Q: The target is a eukaryotic autophagy-related protein: MLVQVIVEKAGRSDVPDIDKKKYLVPADLCIGQFVYVVRKRIKLSAEKAIFVFVDNILPPSASLMSKIYEDHKDEDGFLYMTYSGENTFGSSENH

The starting design is a 90-residue minibinder: NTKEKRKEIVKAALKLTKVAVKRVKKYEKAGNKEELKDWKKELKDLFIMLVEEGAFDKEGNAQGTEEEAKEYEEQLKDFTKEERKETMNQ

Modelled complex:
């Protein structure tokens, strides 16, 4: 089973843009594993962090993509994920 | 732990590569040139990631311990060594 995911950069975050936004992800992948792939795709330097949000929530890294998809999928059938270099709430426009 | 992070990257990339291989074969059979182009690029990007993480070499040989190499070959058995080399050269 595959889940449809769109990965977007949060607002004006200082991390690089991603060149591919749409993914078909195996349902048995956990979000932490997928985030490692996202890091490699944006070619983020090893010392920089990214944070990946779903519905403005930072999911636990062991969460299954299938569970996140069922709980948070949009009406259009896609799970939207937003990445940022910041984990601050309410202090950044790109939050 | 860097070794554990690398293992998790390899696990994820293997699973995604399997998806991309199936999609390439699907659209080759269907003659869908646009989807085929997109999925071939995805497959290349994923396999490059596997090479960068040390799971395969640029010639398409699985790397690591004997057990690891056997697992990687099994995971990608439908993506032959010849296809891996061709993907790296596209």
């Amino acid at each position: 089973m595959l889940v449809q995911v769109i990965v977007e950069k949060a607002g004006r975050s200082d991390v690089p843009d991603i060149d591919k936004k749409k993914y078909l992800v195996p349902a048995d992948l956990c979000i932490g594993q997928f985030v490692y792939v996202v890091r490699k795709r944006i070619k983020l330097s090893a010392e920089k962090a990214i944070f990946v949000f779903v519905d403005n929530i930072l999911p636990p890294s062991a969460s299954l993509m299938s569970k996140i998809y069922e709980d948070h999928k949009d009406e259009d059938g896609f799970l939207y994920m937003t990445y940022s270099g910041e984990n601050t709430f309410g202090s950044s426009e790109n939050h | 732990n860097t070794k554990e992070k690398r293992k998790e990257i390899v696990k994820a990339a293997l699973k995604l590569t399997k998806v991309a291989v199936k999609r390439v074969k699907k659209y080759e059979k269907a003659g869908n040139k646009e989807e085929l182009k997109d999925w071939k690029k995805e497959l290349k990007d994923l396999f490059i990631m596997l090479v960068e993480e040390g799971a395969f070499d640029k010639e398409g040989n699985a790397q690591g311990t004997e057990e690891e190499a056997k697992e990687y070959e099994e995971q990608l058995k439908d993506f032959t060594k010849e296809e891996r080399k061709e993907t790296m050269n596209q």

Where do they meet?

A: Binder helices 1 and 2 face a site that includes the target's strand residues Leu2, Leu24, Val25 and Pro26, its loop residues Asp19, Lys20, Asp28 and Leu29, and its helical residues Gln33, Tyr36, Val37, Lys40 and Arg41. All structures and binding effects here, however believable, are computed rather than measured.

Q: On binder helix 2, Glu42 touches target Lys20 and forms a salt bridge with Arg41, while Met49 rests on target Val37 and Lys40. Does E42Y with M49Q improve binding, or is it a liability?

A: It's a predicted liability. No reliable bound structure emerges. Losing a charge pair and a hydrophobic contact could each matter, but this round cannot separate them.

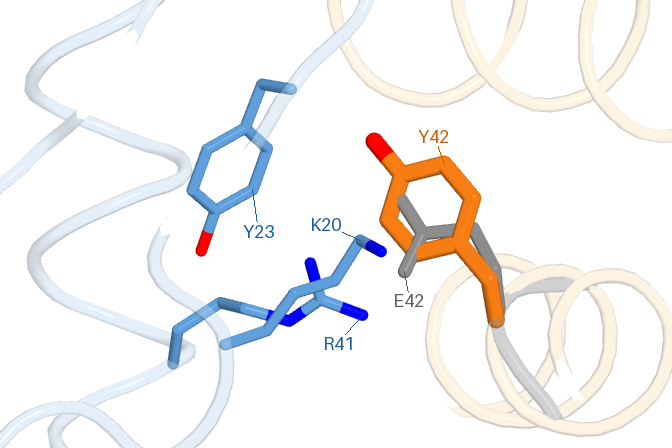
E42Y is laid onto the earlier design's pose, with the old side chain gray, the new one orange, and target Lys20, Tyr23 and Arg41 blue. Only one of the repeated predictions is pictured each time, with dashes for its possible hydrogen bonds; a bond that most other predictions lack is treated as absent in the text.

Q: Arg23 on binder helix 1 touches target Leu24. Is R23K, together with E42V at that same salt bridge, likely to hurt?

A: Yes, it likely hurts, and the binder's placement is uncertain. Both rounds remove Glu42, which suggests its charge matters, though neither isolates it.

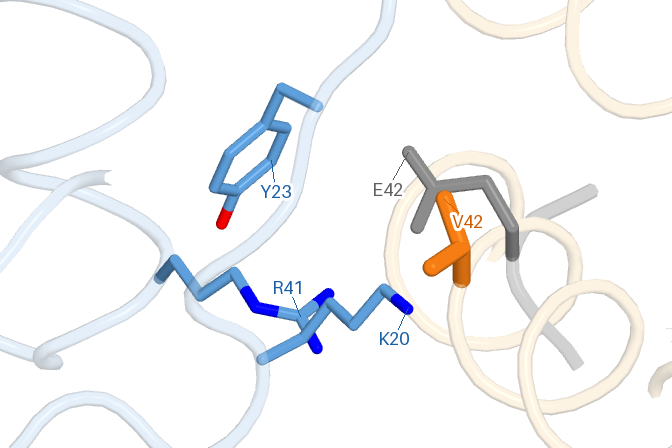
E42V is shown beside target Lys20, Tyr23 and Arg41.

Q: Leu16 on binder helix 1 sits against target Val37. What is predicted for L16W?

A: Decline. There is no dependable pose to inspect, but tryptophan's double ring may be too large for this spot. The starting design remains the running best.

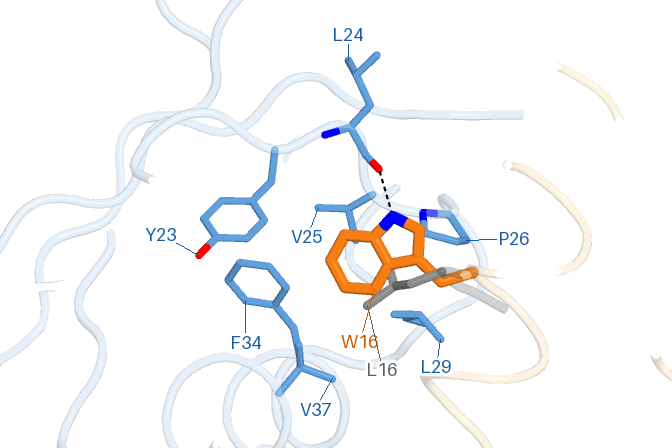
L16W is shown among target Val25, Pro26, Leu29, Phe34 and Val37.

Q: Lys15 on binder helix 1 makes a salt bridge with target Asp28 and touches Leu29. Is K15M a help or a liability?

A: It improves predicted binding and becomes the running best. Methionine lies against target Pro26, Asp28 and Leu29. Elsewhere, binder Leu16 gains target Val25, and binder Lys41 loses its salt bridge to target Asp19. Covering this largely nonpolar patch seems worth more than the charge pairs.

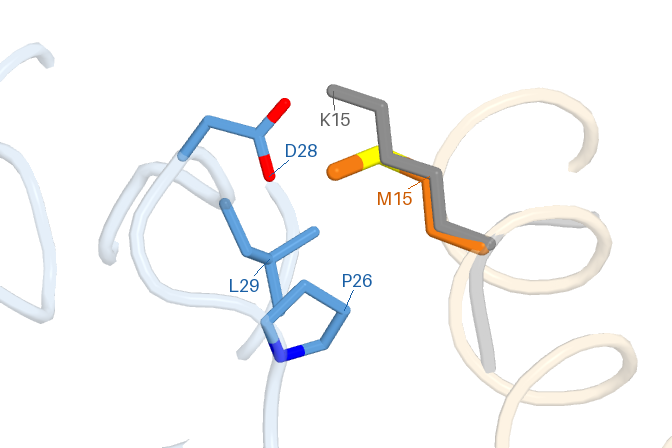
K15M is shown with target Pro26, Asp28 and Leu29.

Q: Binder Leu16 now touches target Val25 and Val37. Is L16F likely to hurt?

A: Yes, it is expected to hurt badly, and no clear binding arrangement remains. With both aromatic replacements faring worse, the space probably suits leucine's branched shape better than a rigid ring.

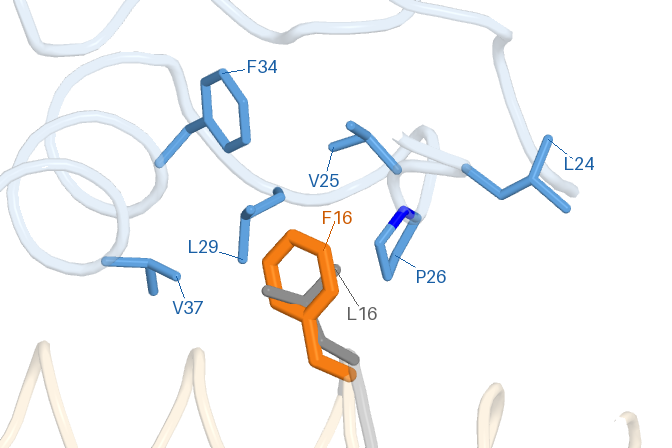
L16F is shown among target Val25, Pro26, Leu29, Phe34 and Val37.

Q: Lys5 on binder helix 1 leans on target Tyr36. What is the computed effect of K5M?

A: Negligible, so Lys5 stays. Methionine finds no lasting target contact, while binder Lys41 regains target Asp19 but also nears the like-charged Arg41. The lysine's contact with Tyr36 may contribute little.

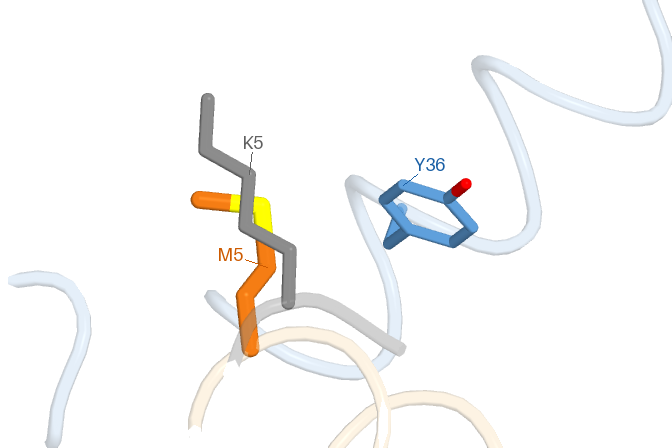
K5M is shown beside target Tyr36.

Q: Ala12 on binder helix 1 lies against target Gln33. Does A12Y improve binding or impair it?

A: It's a large predicted liability, with no trustworthy pose. Alanine probably lets the helix approach closely, leaving no room for tyrosine.

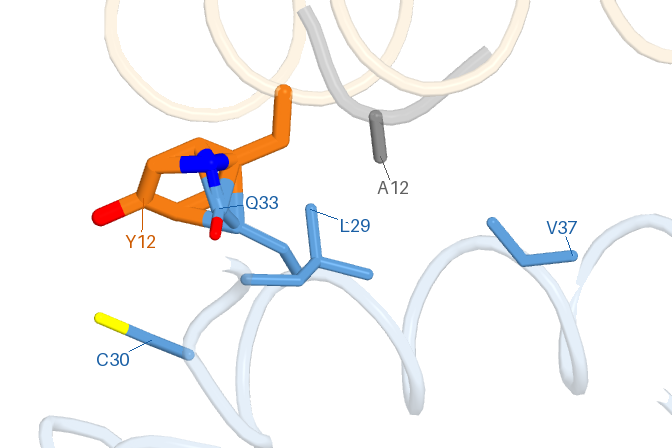
A12Y is shown with target Leu29, Cys30, Gln33 and Val37.

Q: Trp39 on binder helix 2 covers target Leu24. Is W39A likely to weaken the interaction?

A: Yes, the prediction is weaker binding, with the docking left uncertain. Alanine is presumably too short to replace the ring's broad nonpolar surface.

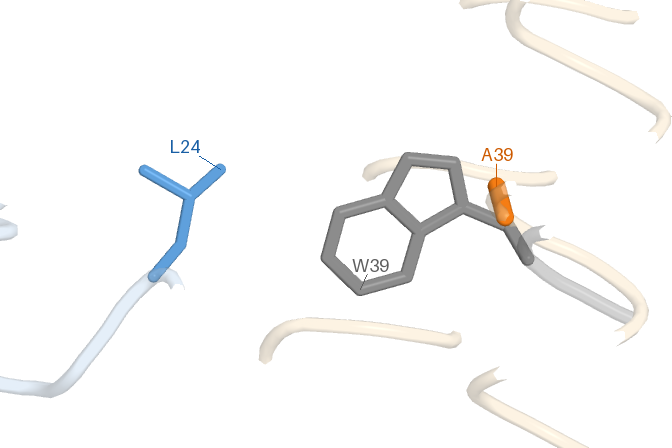
W39A is shown beside target Leu24.

Q: Binder Ala12 meets target Gln33, and Met15 spans target Pro26, Asp28 and Leu29. Briefly, what is predicted for A12D with M15K?

A: Steep decline. No convincing complex emerges. M15K undoes an earlier gain, and aspartate may add the cost of burying a charge in a tight space, though A12D is not tested alone.

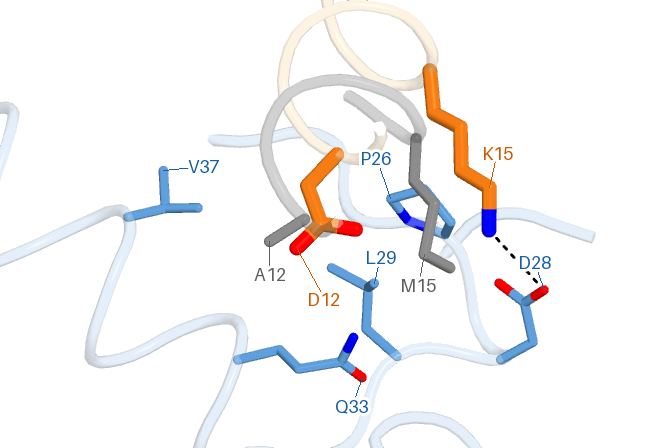
M15K and A12D are shown with target Pro26, Asp28, Leu29, Gln33 and Val37.

Q: On binder helix 2, Asp45 pairs with target Arg41 near the like-charged Asp19, and Glu53 pairs with target Lys40. Is D45W with E53N a help or a liability?

A: A liability, as modelled. Tryptophan contacts target Val37, Lys40 and Arg41, while asparagine has no stable partner. The added packing apparently fails to repay two lost salt bridges. The running best still carries only K15M.

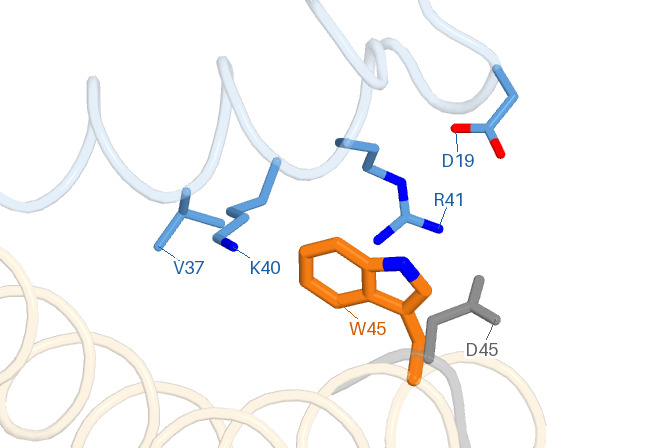
D45W is shown with target Asp19, Val37, Lys40 and Arg41.

Q: Ile9 on binder helix 1 touches target Tyr36. Is I9L likely to hurt?

A: No, it is expected to help, and it is kept. Leucine reaches target Val37 and Lys40 as well as Tyr36, and binder Glu52 gains a salt bridge to that lysine. Moving the side chain's branch farther from the backbone probably gives a better fit.

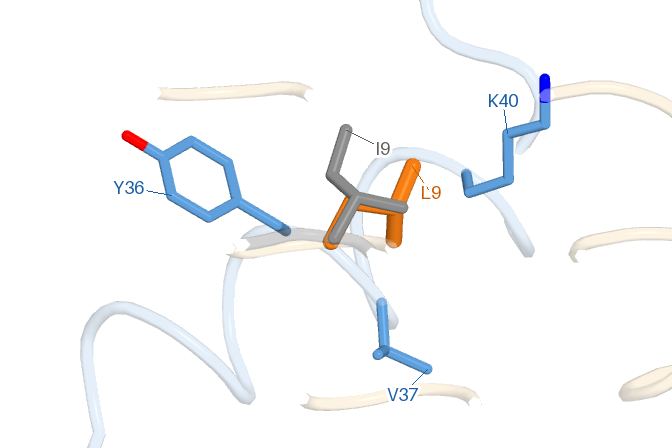
I9L is shown with target Tyr36, Val37 and Lys40.

Q: On binder helix 1, Lys5 and Glu8 both touch target Tyr36, and Glu8 also touches and hydrogen-bonds to target Gln33. A verdict on the predicted effect of K5E with E8Q?

A: Improvement. Both edits join the running best. The new residues make the same contacts as the old, so contacts don't explain the gain, and neither edit can be credited alone.

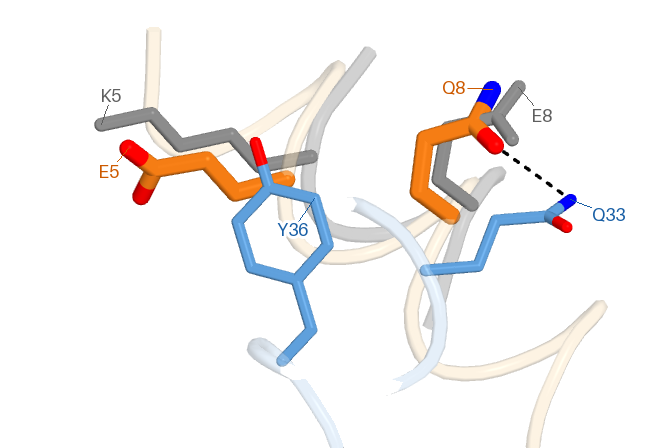
E8Q and K5E are shown with target Gln33 and Tyr36.

Q: Binder Arg23 now only grazes target Leu2 and Leu24. Does R23M improve binding, or is it a liability?

A: It improves computed binding and is carried forward. Methionine settles onto target Leu24. An uncharged, flexible chain likely suits these leucines better than arginine's charged tip.

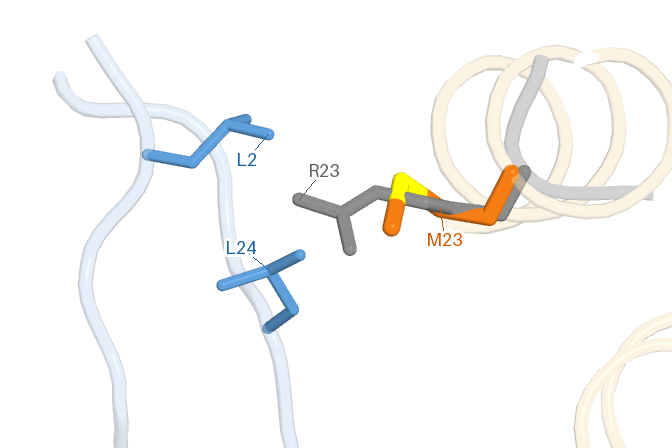
R23M is shown beside target Leu2 and Leu24.

Q: On binder helix 1, Ala13 just brushes target Val37, and Lys22 has no consistent target contact. Is A13L with K22M likely to hurt?

A: No, the pair is predicted to help and enters the running best. Leu13 still only brushes target Val37, Met22 lightly meets target Leu2, and binder Met49 trades target Val37 for Arg41. Extra nonpolar surface at the rim may contribute, but such faint contacts explain little about either edit.

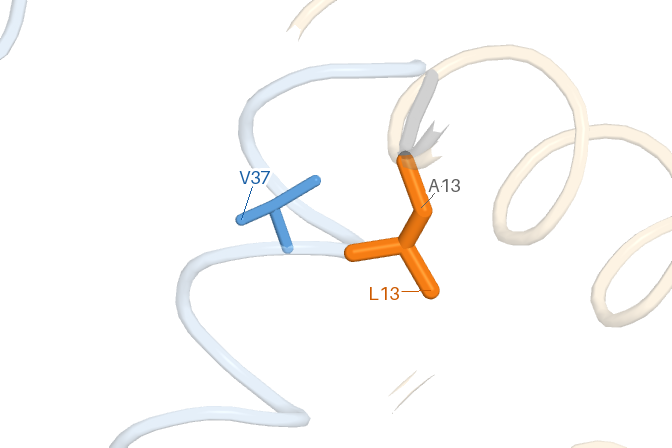
A13L is shown beside target Val37.

Q: Binder Met23 rests on target Leu24. What is the modelled consequence of M23Y?

A: Negligible, so Met23 stays. Tyrosine touches both target Leu2 and Leu24, and binder Gln8 gains packing against target Gln33, but binder Val19 loses target Leu24. The position seems to accept either uncharged side chain.

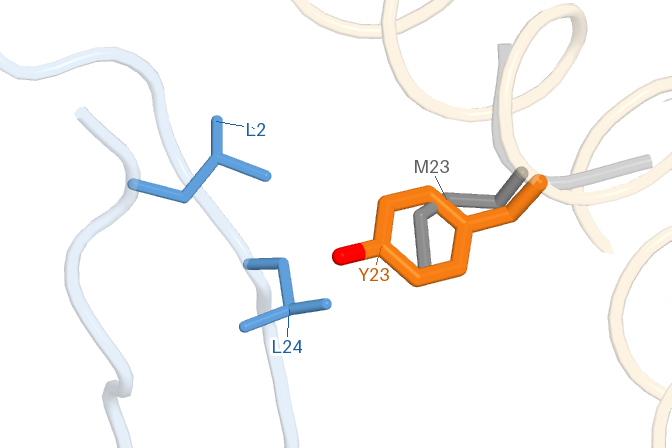
M23Y is shown beside target Leu2 and Leu24.

Q: Binder Leu9 contacts target Tyr36, Val37 and Lys40. Is L9E a help or a liability?

A: It's a predicted liability. Glutamate keeps only target Tyr36. Binder Leu13 and Glu53 gain contacts with that tyrosine, while binder Glu5 and Gln8 lose theirs. A charge is probably a poor substitute for leucine's nonpolar packing, even with a target lysine nearby.

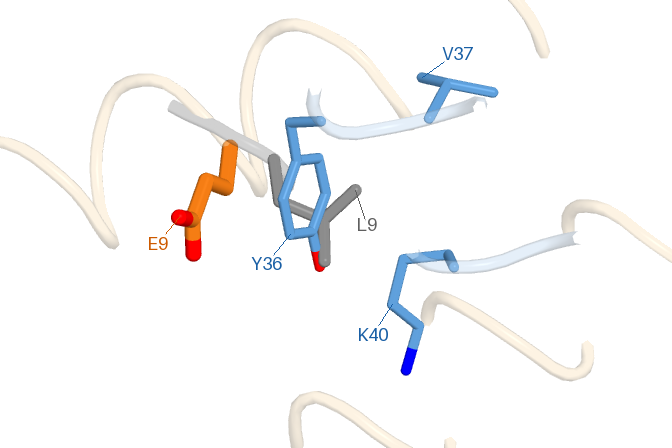
L9E is shown with target Tyr36, Val37 and Lys40.

Q: Which design ranks best overall?

A: The one carrying K5E, E8Q, I9L, A13L, K15M, K22M and R23M. It ranks far above the start in predicted binding, and its interface is modelled with confidence.

Its sequence is: NTKEERKQLVKALLMLTKVAVMMVKKYEKAGNKEELKDWKKELKDLFIMLVEEGAFDKEGNAQGTEEEAKEYEEQLKDFTKEERKETMNQ

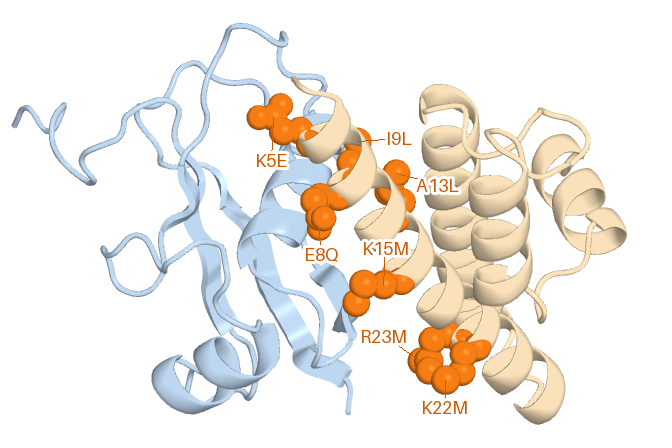
The whole final complex is shown with the target pale blue, the binder pale orange, and side chains that differ from the start as orange spheres.

Q: What does this target want from a binder?

A: The predictions favor a nonpolar face on binder helix 1, with side chains sized to fit: Leu9 against target Tyr36, Val37 and Lys40; Met15 over target Pro26 and Leu29; Leu16 against target Val25 and Val37; and methionine or tyrosine at 23 on target Leu24. They also favor a small Ala12 and, as pairs, Glu5 with Gln8 and Leu13 with Met22.

On helix 2, they favor keeping Trp39 over target Leu24, along with Met49 and the acidic residues at 42, 45, 52 and 53 facing target Lys40 and Arg41. Apart from the tryptophan, that evidence comes from contacts and paired edits only.

They disfavor aromatic rings at binder positions 12 and 16, glutamate at 9, lysine at 15, alanine at 39 and probably a charge at 12, as well as giving up helix 2's salt bridges for extra bulk.